The target is a PRD domain-containing protein from Clostridioides.

Target sequence: MDTRIMMLYHTGMIDKSTKDYLIYVINQLEAKGFDKESDNMARMITHFAMAISRQQQGKVIDEMDSFLFEDIKNNENYEQAKNLWDEMNLKLSIEFNENEVRFMVLHLSTLIGDK

Starting minibinder sequence: SKAINRLKRGGAKYLKKQGVSDKEIKDMLDFFEEVVDASNGMTAKQAKKILKSFIAYFLKQMQ

Co-folded model of the target and the binder:
Amino acid sequence: MDTRIMMLYHTGMIDKSTKDYLIYVINQLEAKGFDKESDNMARMITHFAMAISRQQQGKVIDEMDSFLFEDIKNNENYEQAKNLWDEMNLKLSIEFNENEVRFMVLHLSTLIGDK
Amino acid sequence: SKAINRLKRGGAKYLKKQGVSDKEIKDMLDFFEEVVDASNGMTAKQAKKILKSFIAYFLKQMQ
């Protein structure tokens, strides 16, 4: 996991503050019992890194499909994923727009389902 | 995409020529594809530049 974050940093895709923050997030998630080497952790962290970069650059992504968002809200892990996002977001200096938050909650609900 | 698959094949061939194991090649190219997918709207030109940068960094760390 740390190798992927360092590769993003040294190739210029994320800045130092983003690198440090993501390492912090991974350590916090590991302390909560998540497997930092799982495929779903890797996918979530990679998405999170690119989402932070987009927010820093003022870039947007396509709006989440409304049927997909309804499926996410019906997922048994949805409330836990929202709470986890809120906790992670406390130390994030960049404001995420609602659409990016929806994609983060999707990744977090999937990660929670691994437990 | 078709362009991303072409980049992955070229990258795999190059890494194999440099003596990188099949497992490490797969890990690198899977990571590259995840980055492309997460970037949403990355051009083929941007993807090529990123892949070249990843490969260069990876080979430097393997020495």

All structures and binding effects here are model predictions, and experiments might show something different.

## Round 1: S39 and F54

The binder receives S39→A in helix 2 and F54→M in helix 3. S39 grazes target M50 and R54, while F54 lies against target M7, L8, T11 and M13. The variant has higher predicted affinity than the starting design and becomes the parent, the design on which further replacements are made.

A39 keeps the same light contacts, and M54 touches only target M7 and T11. Alanine may steady the helix, or flexible methionine may fit more easily than a ring, but their effects cannot be separated.

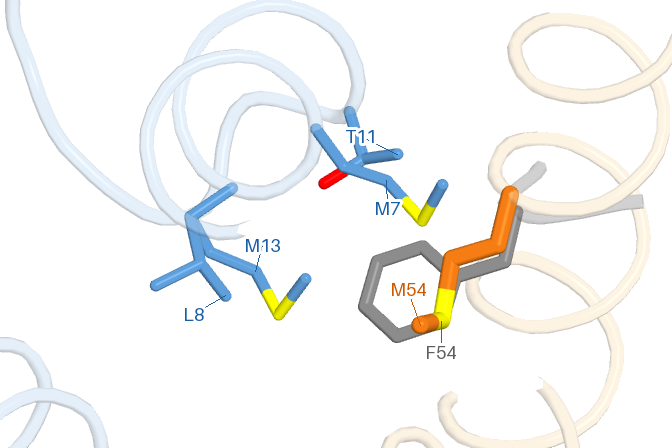
F54→M, with the old side chain in gray, the new one in orange, and target M7, L8, T11 and M13 in blue. Throughout, dashed lines are the polar contacts of just the one model drawn; a bond that most other predictions lack is treated as absent in the text.

## Round 2: F31 and F58

F31→M replaces a ring resting on target R4, M7 and L8, and F58→I replaces one that just reaches target M7. Predicted binding worsens, and the parent stays.

M31 retains the same partners, I58 settles against target M7, and binder E34 gains contact with target R43 and T46. These contacts do not explain the decline.

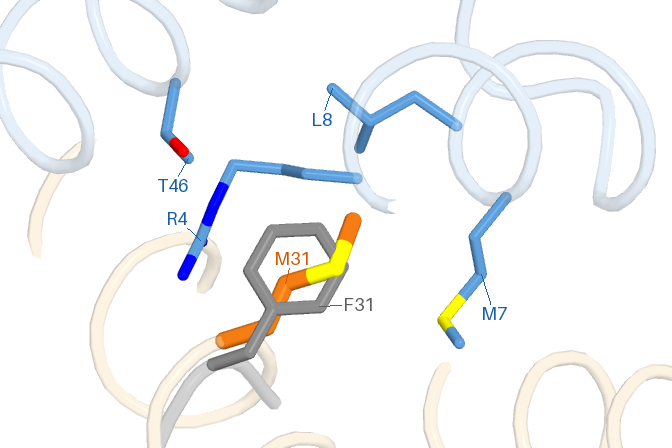
F31→M beside target R4, M7, L8 and T46.

## Round 3: F31 and Y57

F31→D puts a charge where the binder covers target R4, M7 and L8, while Y57→H shrinks the ring lying on target M7 and H10. Under these replacements, modelled binding is far worse, and neither is kept.

The variant cannot be placed reliably on the target, so its contacts are unknown. The cost of burying a carboxylate against nonpolar side chains is one plausible cause.

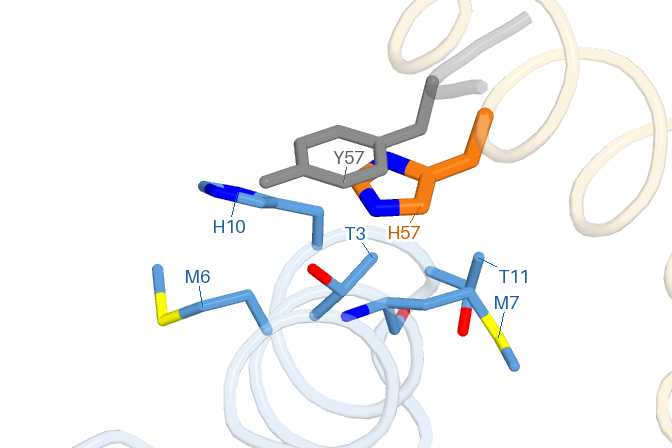
Y57→H beside target T3, M6, M7, H10 and T11.

## Round 4: E34 and V35

E34→Q neutralizes a residue that forms a salt bridge with target R4, and V35→W enlarges one that touches target M13. The variant's predicted affinity decreases sharply, so the parent stands.

No dependable bound arrangement emerges. Tryptophan may be too bulky for the space valine occupies, although the glutamine could also contribute.

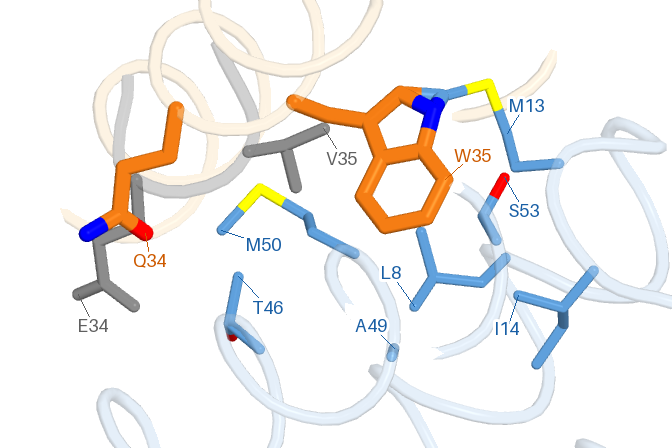
V35→W and E34→Q among target L8, M13, I14, T46, A49, M50 and S53.

## Round 5: S53

The single replacement S53→H alters a binder serine that sits against target T11. Scoring it suggests poorer binding, and it is set aside.

Histidine also rests on target T11, so the contacts offer no clear reason. Its rigid ring may be an awkward shape for this spot.

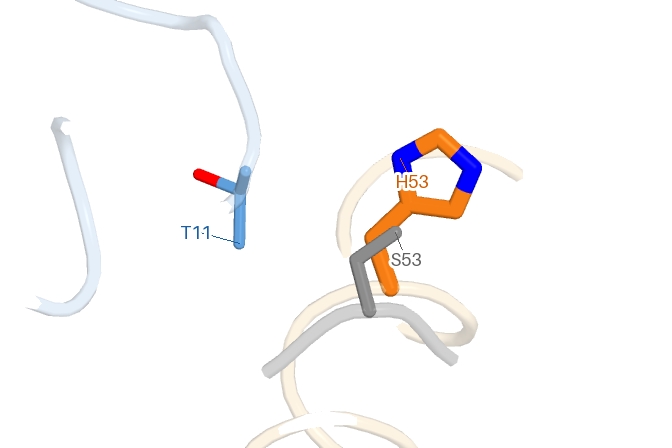
S53→H next to target T11.

## Round 6: N40 and S53

N40→G removes a loop side chain that leans on target I61, and S53→K lengthens the one at target T11. This variant has higher computed affinity than the parent, and both replacements are carried forward.

G40 makes no lasting contact, K53 stays on target T11, and binder A39 gains a backbone hydrogen bond to target R54. Glycine permits backbone angles that most residues resist, which may let the end of helix 2 settle into that bond. Lysine may contribute as well.

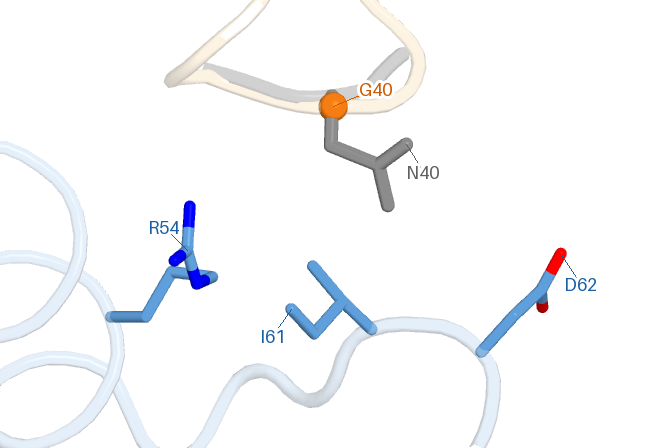
N40→G near target R54, I61 and D62.

## Round 7: V35 and A38

V35→N makes the contact with target M13 polar. A38→Y enlarges a residue that nestles against target T46, H47 and M50 and hydrogen-bonds through its backbone to target R54. Binding is predicted to worsen greatly, and the pair is dropped.

The model finds no convincing placement for this binder. A site that closely surrounds a methyl group probably lacks room for tyrosine, and asparagine may be poorly suited to nonpolar neighbours.

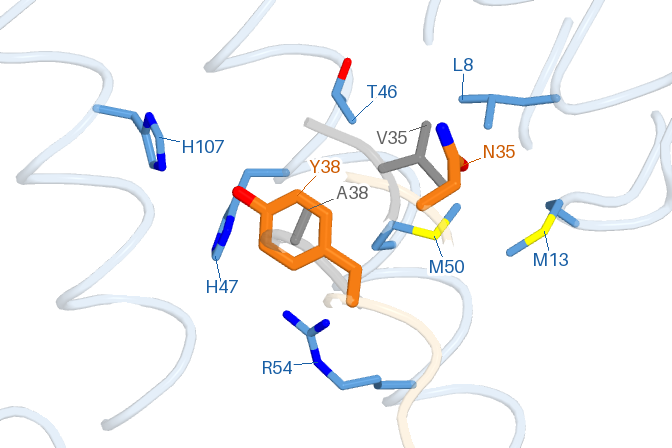
A38→Y and V35→N among target L8, M13, T46, H47, M50, R54 and H107.

## Round 8: I50 and K53

I50→V shortens the side chain on target M13, while K53→Q removes the charge from the one on target T11. Under this pair, expected binding is worse, and the parent is retained.

Both new residues keep their predecessors' partners. Valine may fill the space less snugly, or lysine's charge may matter, but the contacts do not distinguish these possibilities.

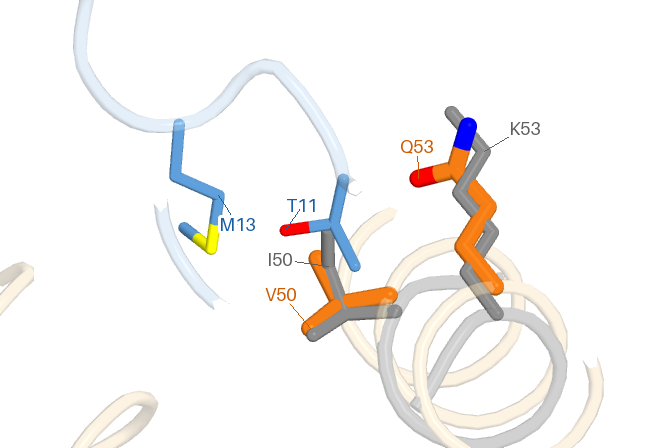
K53→Q and I50→V with target T11 and M13.

## Round 9: F31 and M54

F31→D is now paired with M54→Y. In the parent, F31 covers target R4, M7 and L8, and M54 touches target M7. The variant's modelled affinity decreases, and it is not adopted.

D31 forms a salt bridge with target R4 but leaves target M7 and L8, while Y54 meets target M7 and T11. Binder E34 adds a salt bridge to target R43, and binder V35 and A39 reach target L8 and M50, respectively. These gains may fail to repay the nonpolar coverage lost at position 31.

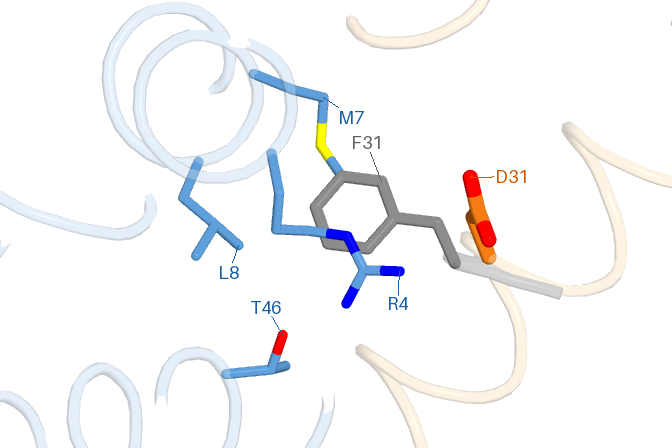
F31→D beside target R4, M7, L8 and T46.

## Round 10: V35 and Y57

V35→F introduces a ring at the contact with target M13, and Y57→H changes the ring on target M7 and H10. Evaluating the pair suggests much poorer binding, so the parent continues.

F35 spreads across target L8, M13 and M50, and H57 keeps tyrosine's partners. Touching more residues need not mean fitting better: phenylalanine may crowd the interface, or histidine may cover its patch less effectively.

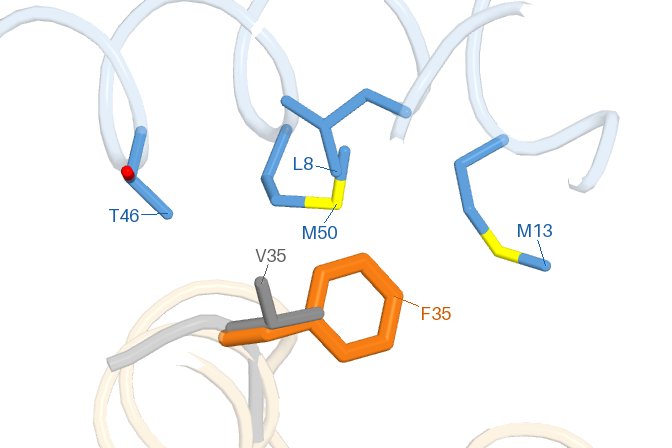
V35→F among target L8, M13, T46 and M50.

## Round 11: F31 and A39

F31→V reduces the side chain on target R4, M7 and L8, and A39→E adds a charge where the binder backbone hydrogen-bonds to target R54. The variant has lower predicted affinity than the parent and is discarded.

V31 reaches only target R4, and E39 trades the backbone bond for a salt bridge with target R54. Target T46 loses binder A38 but gains packing and a hydrogen bond from binder E34, while binder M54 picks up target M13. As in round 9, new polar contacts may not compensate for the missing ring.

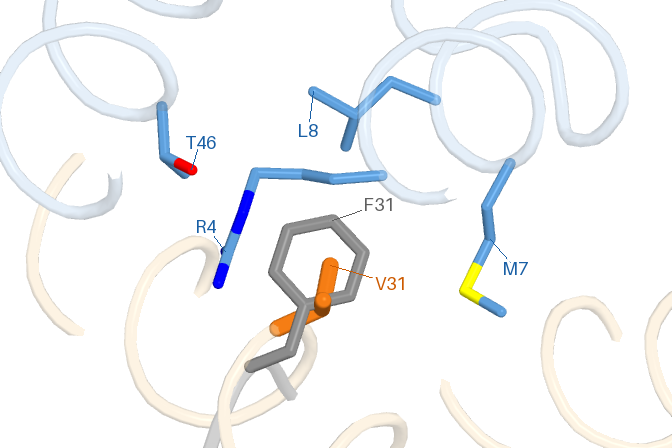
F31→V beside target R4, M7, L8 and T46.

## Round 12: F31 and A39 again

F31→V again removes the ring from target R4, M7 and L8, this time with A39→Q at the backbone bond to target R54. Computed binding worsens markedly, leaving the parent in place.

Here V31 reaches all the ring's partners, but Q39 merely brushes target K59, and binder A38 loses target T46. Since rounds 11 and 12 differ only at position 39, glutamate's salt bridge may soften a loss that neutral glutamine cannot.

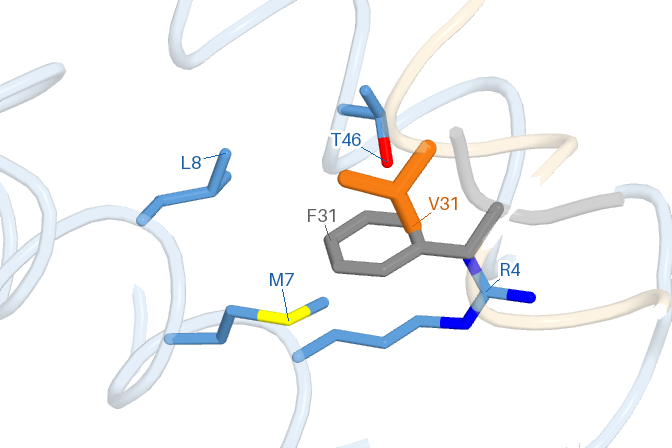
F31→V with target R4, M7, L8 and T46.

## Round 13: E34

E34→L puts a nonpolar side chain in place of a glutamate that pairs with target R4 and lies against target R43. Under this replacement, predicted binding is far better, and the variant becomes the parent.

L34 rests on target A42, R43 and T46. Binder D27 takes over the salt bridge to target R4, and binder M54 gains target M13. Leucine probably suits the methyl groups of alanine and threonine and the hydrocarbon stem of arginine, so the binder buries nonpolar surface while target R4 still has a charged partner.

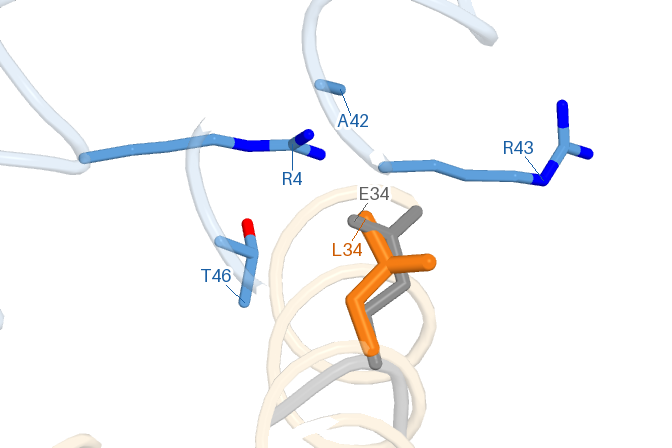
E34→L among target R4, A42, R43 and T46.

## Round 14: F31 and M54

F31→Y adds a hydroxyl to the ring on target R4, M7 and L8, and M54→S shortens the residue on target M7 and M13. The variant's expected affinity decreases steeply, and neither replacement is retained.

Y31 keeps the same neighbours, but S54 touches only target M7. The salt bridge from binder D27 to target R4 disappears, as does the backbone bond from binder A39 to target R54. A poorly accommodated hydroxyl, thinner packing at position 54, or both may shift the binder.

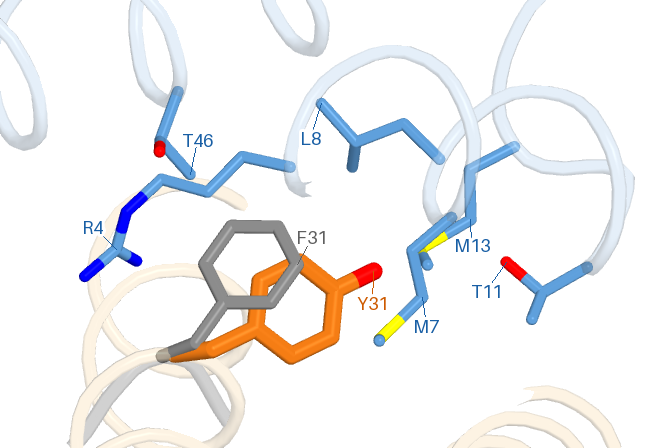
F31→Y among target R4, M7, L8, T11, M13 and T46.

## Round 15: N5 and R6

N5→E and R6→K alter binder helix 1, where neither original residue has a persistent target contact. Scoring them suggests essentially unchanged binding, and the parent is kept.

The new residues also stay clear of the target, which probably explains why the change in charge matters so little.

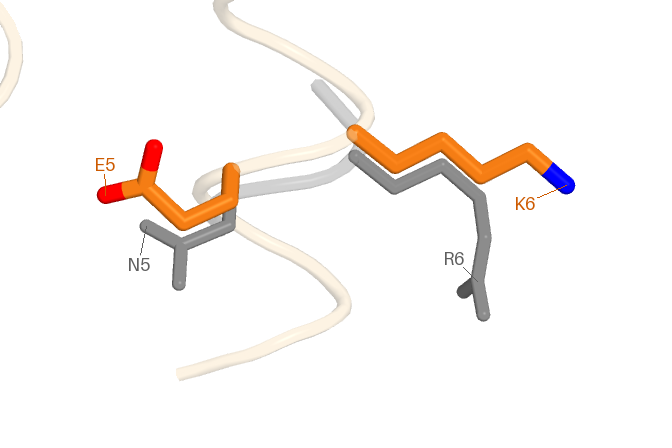
N5→E and R6→K, with no target residue near enough to draw.

## Round 16: L34

L34→S places a small polar residue where leucine meets target A42, R43 and T46. The variant has lower modelled affinity than the parent, so leucine stays.

Serine only skims target T46, and binder D27 loses its salt bridge to target R4. Together with round 13, this supports the inference that position 34 benefits from nonpolar bulk, beyond the mere removal of a charge.

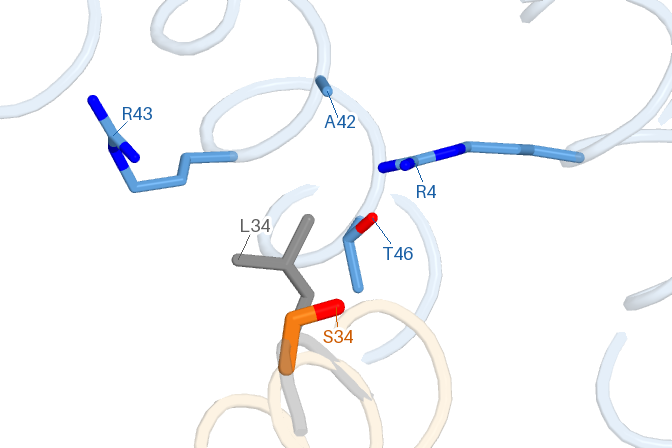
L34→S among target R4, A42, R43 and T46.

## Round 17: F31 and K53

F31→Y modifies the ring on target R4, M7 and L8, now alongside K53→H at target T11. Predicted binding worsens substantially, and the parent is unchanged.

Y31 additionally reaches target T46, and H53 remains on target T11. Binder A39 gains target M50, while binder M54 loses target M13. Both replacements appeared in earlier unfavorable variants, so burial of the hydroxyl and the fit of histidine could each carry a cost.

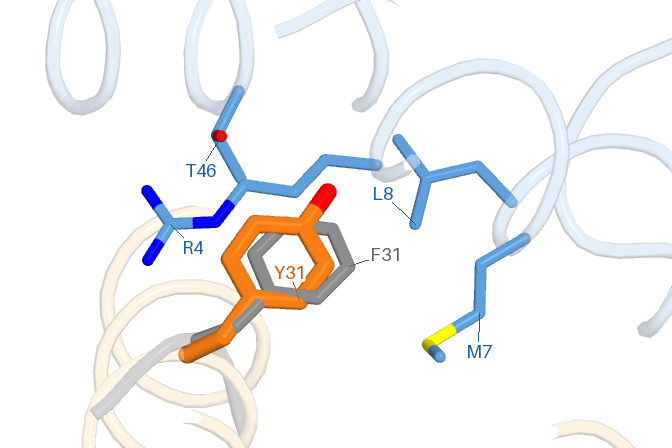
F31→Y beside target R4, M7, L8 and T46.

## Round 18: M28 and I50

M28→L and I50→L change the binder residues lying on target M7 and M13, respectively. Under these replacements, computed binding is better, and both are kept.

Each leucine retains its predecessor's partner. Binder V35 gains target L8 and T46, and binder A39 gains target M50, while binder L34 loses target T46 and binder M54 loses target M13. The new shapes may seat the helices more comfortably, though neither replacement can be credited alone.

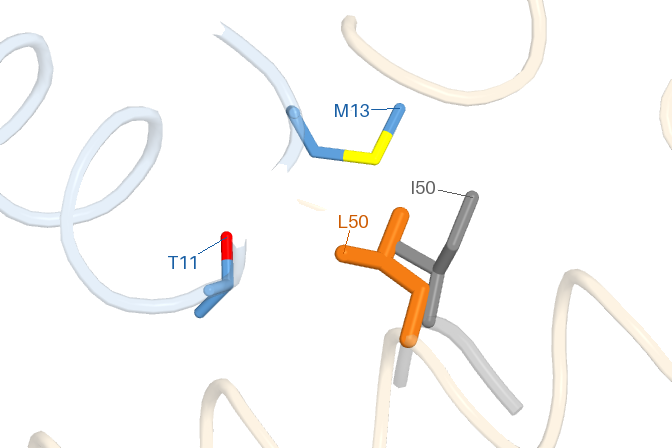
I50→L beside target T11 and M13.

## What the target wants from a binder

The round 18 variant ranks highest in the series, with predicted binding far better than that of the starting design. It carries M28→L, E34→L, S39→A, N40→G, I50→L, S53→K and F54→M.

Final sequence: SKAINRLKRGGAKYLKKQGVSDKEIKDLLDFFELVVDAAGGMTAKQAKKLLKKMIAYFLKQMQ

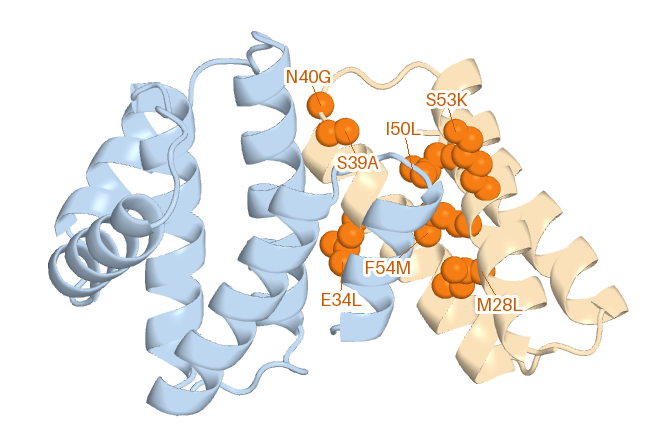
The final complex, with the target in pale blue, the binder in pale orange, and side chains that differ from the start as orange spheres.

The predictions favor a largely nonpolar face on binder helices 2 and 3. The clearest preference is for leucine at position 34, beside target A42. F31 covers target R4, M7 and L8, and every variant replacing it fares worse, although each also carries a second replacement. Compact residues appear to suit the rest of helix 2: V35 against target L8 and T46, A38 against target T46, H47 and M50, and A39 against target M50.

Binder L28, M54 and Y57 gather around target M7, with Y57 also on target H10, while binder L50 covers target M13 and binder K53 lies on target T11. Polar links complete the modelled interface: binder D27 pairs with target R4, and the backbones of binder A38 and A39, next to the loop glycine, bond to target R54.

The predictions disfavor glutamate or serine at binder position 34 and histidine at 53. On the less certain evidence of paired replacements, they also argue against smaller or more polar residues at 31, aromatic or polar residues at 35, larger side chains at 38 and 39, and histidine at 57.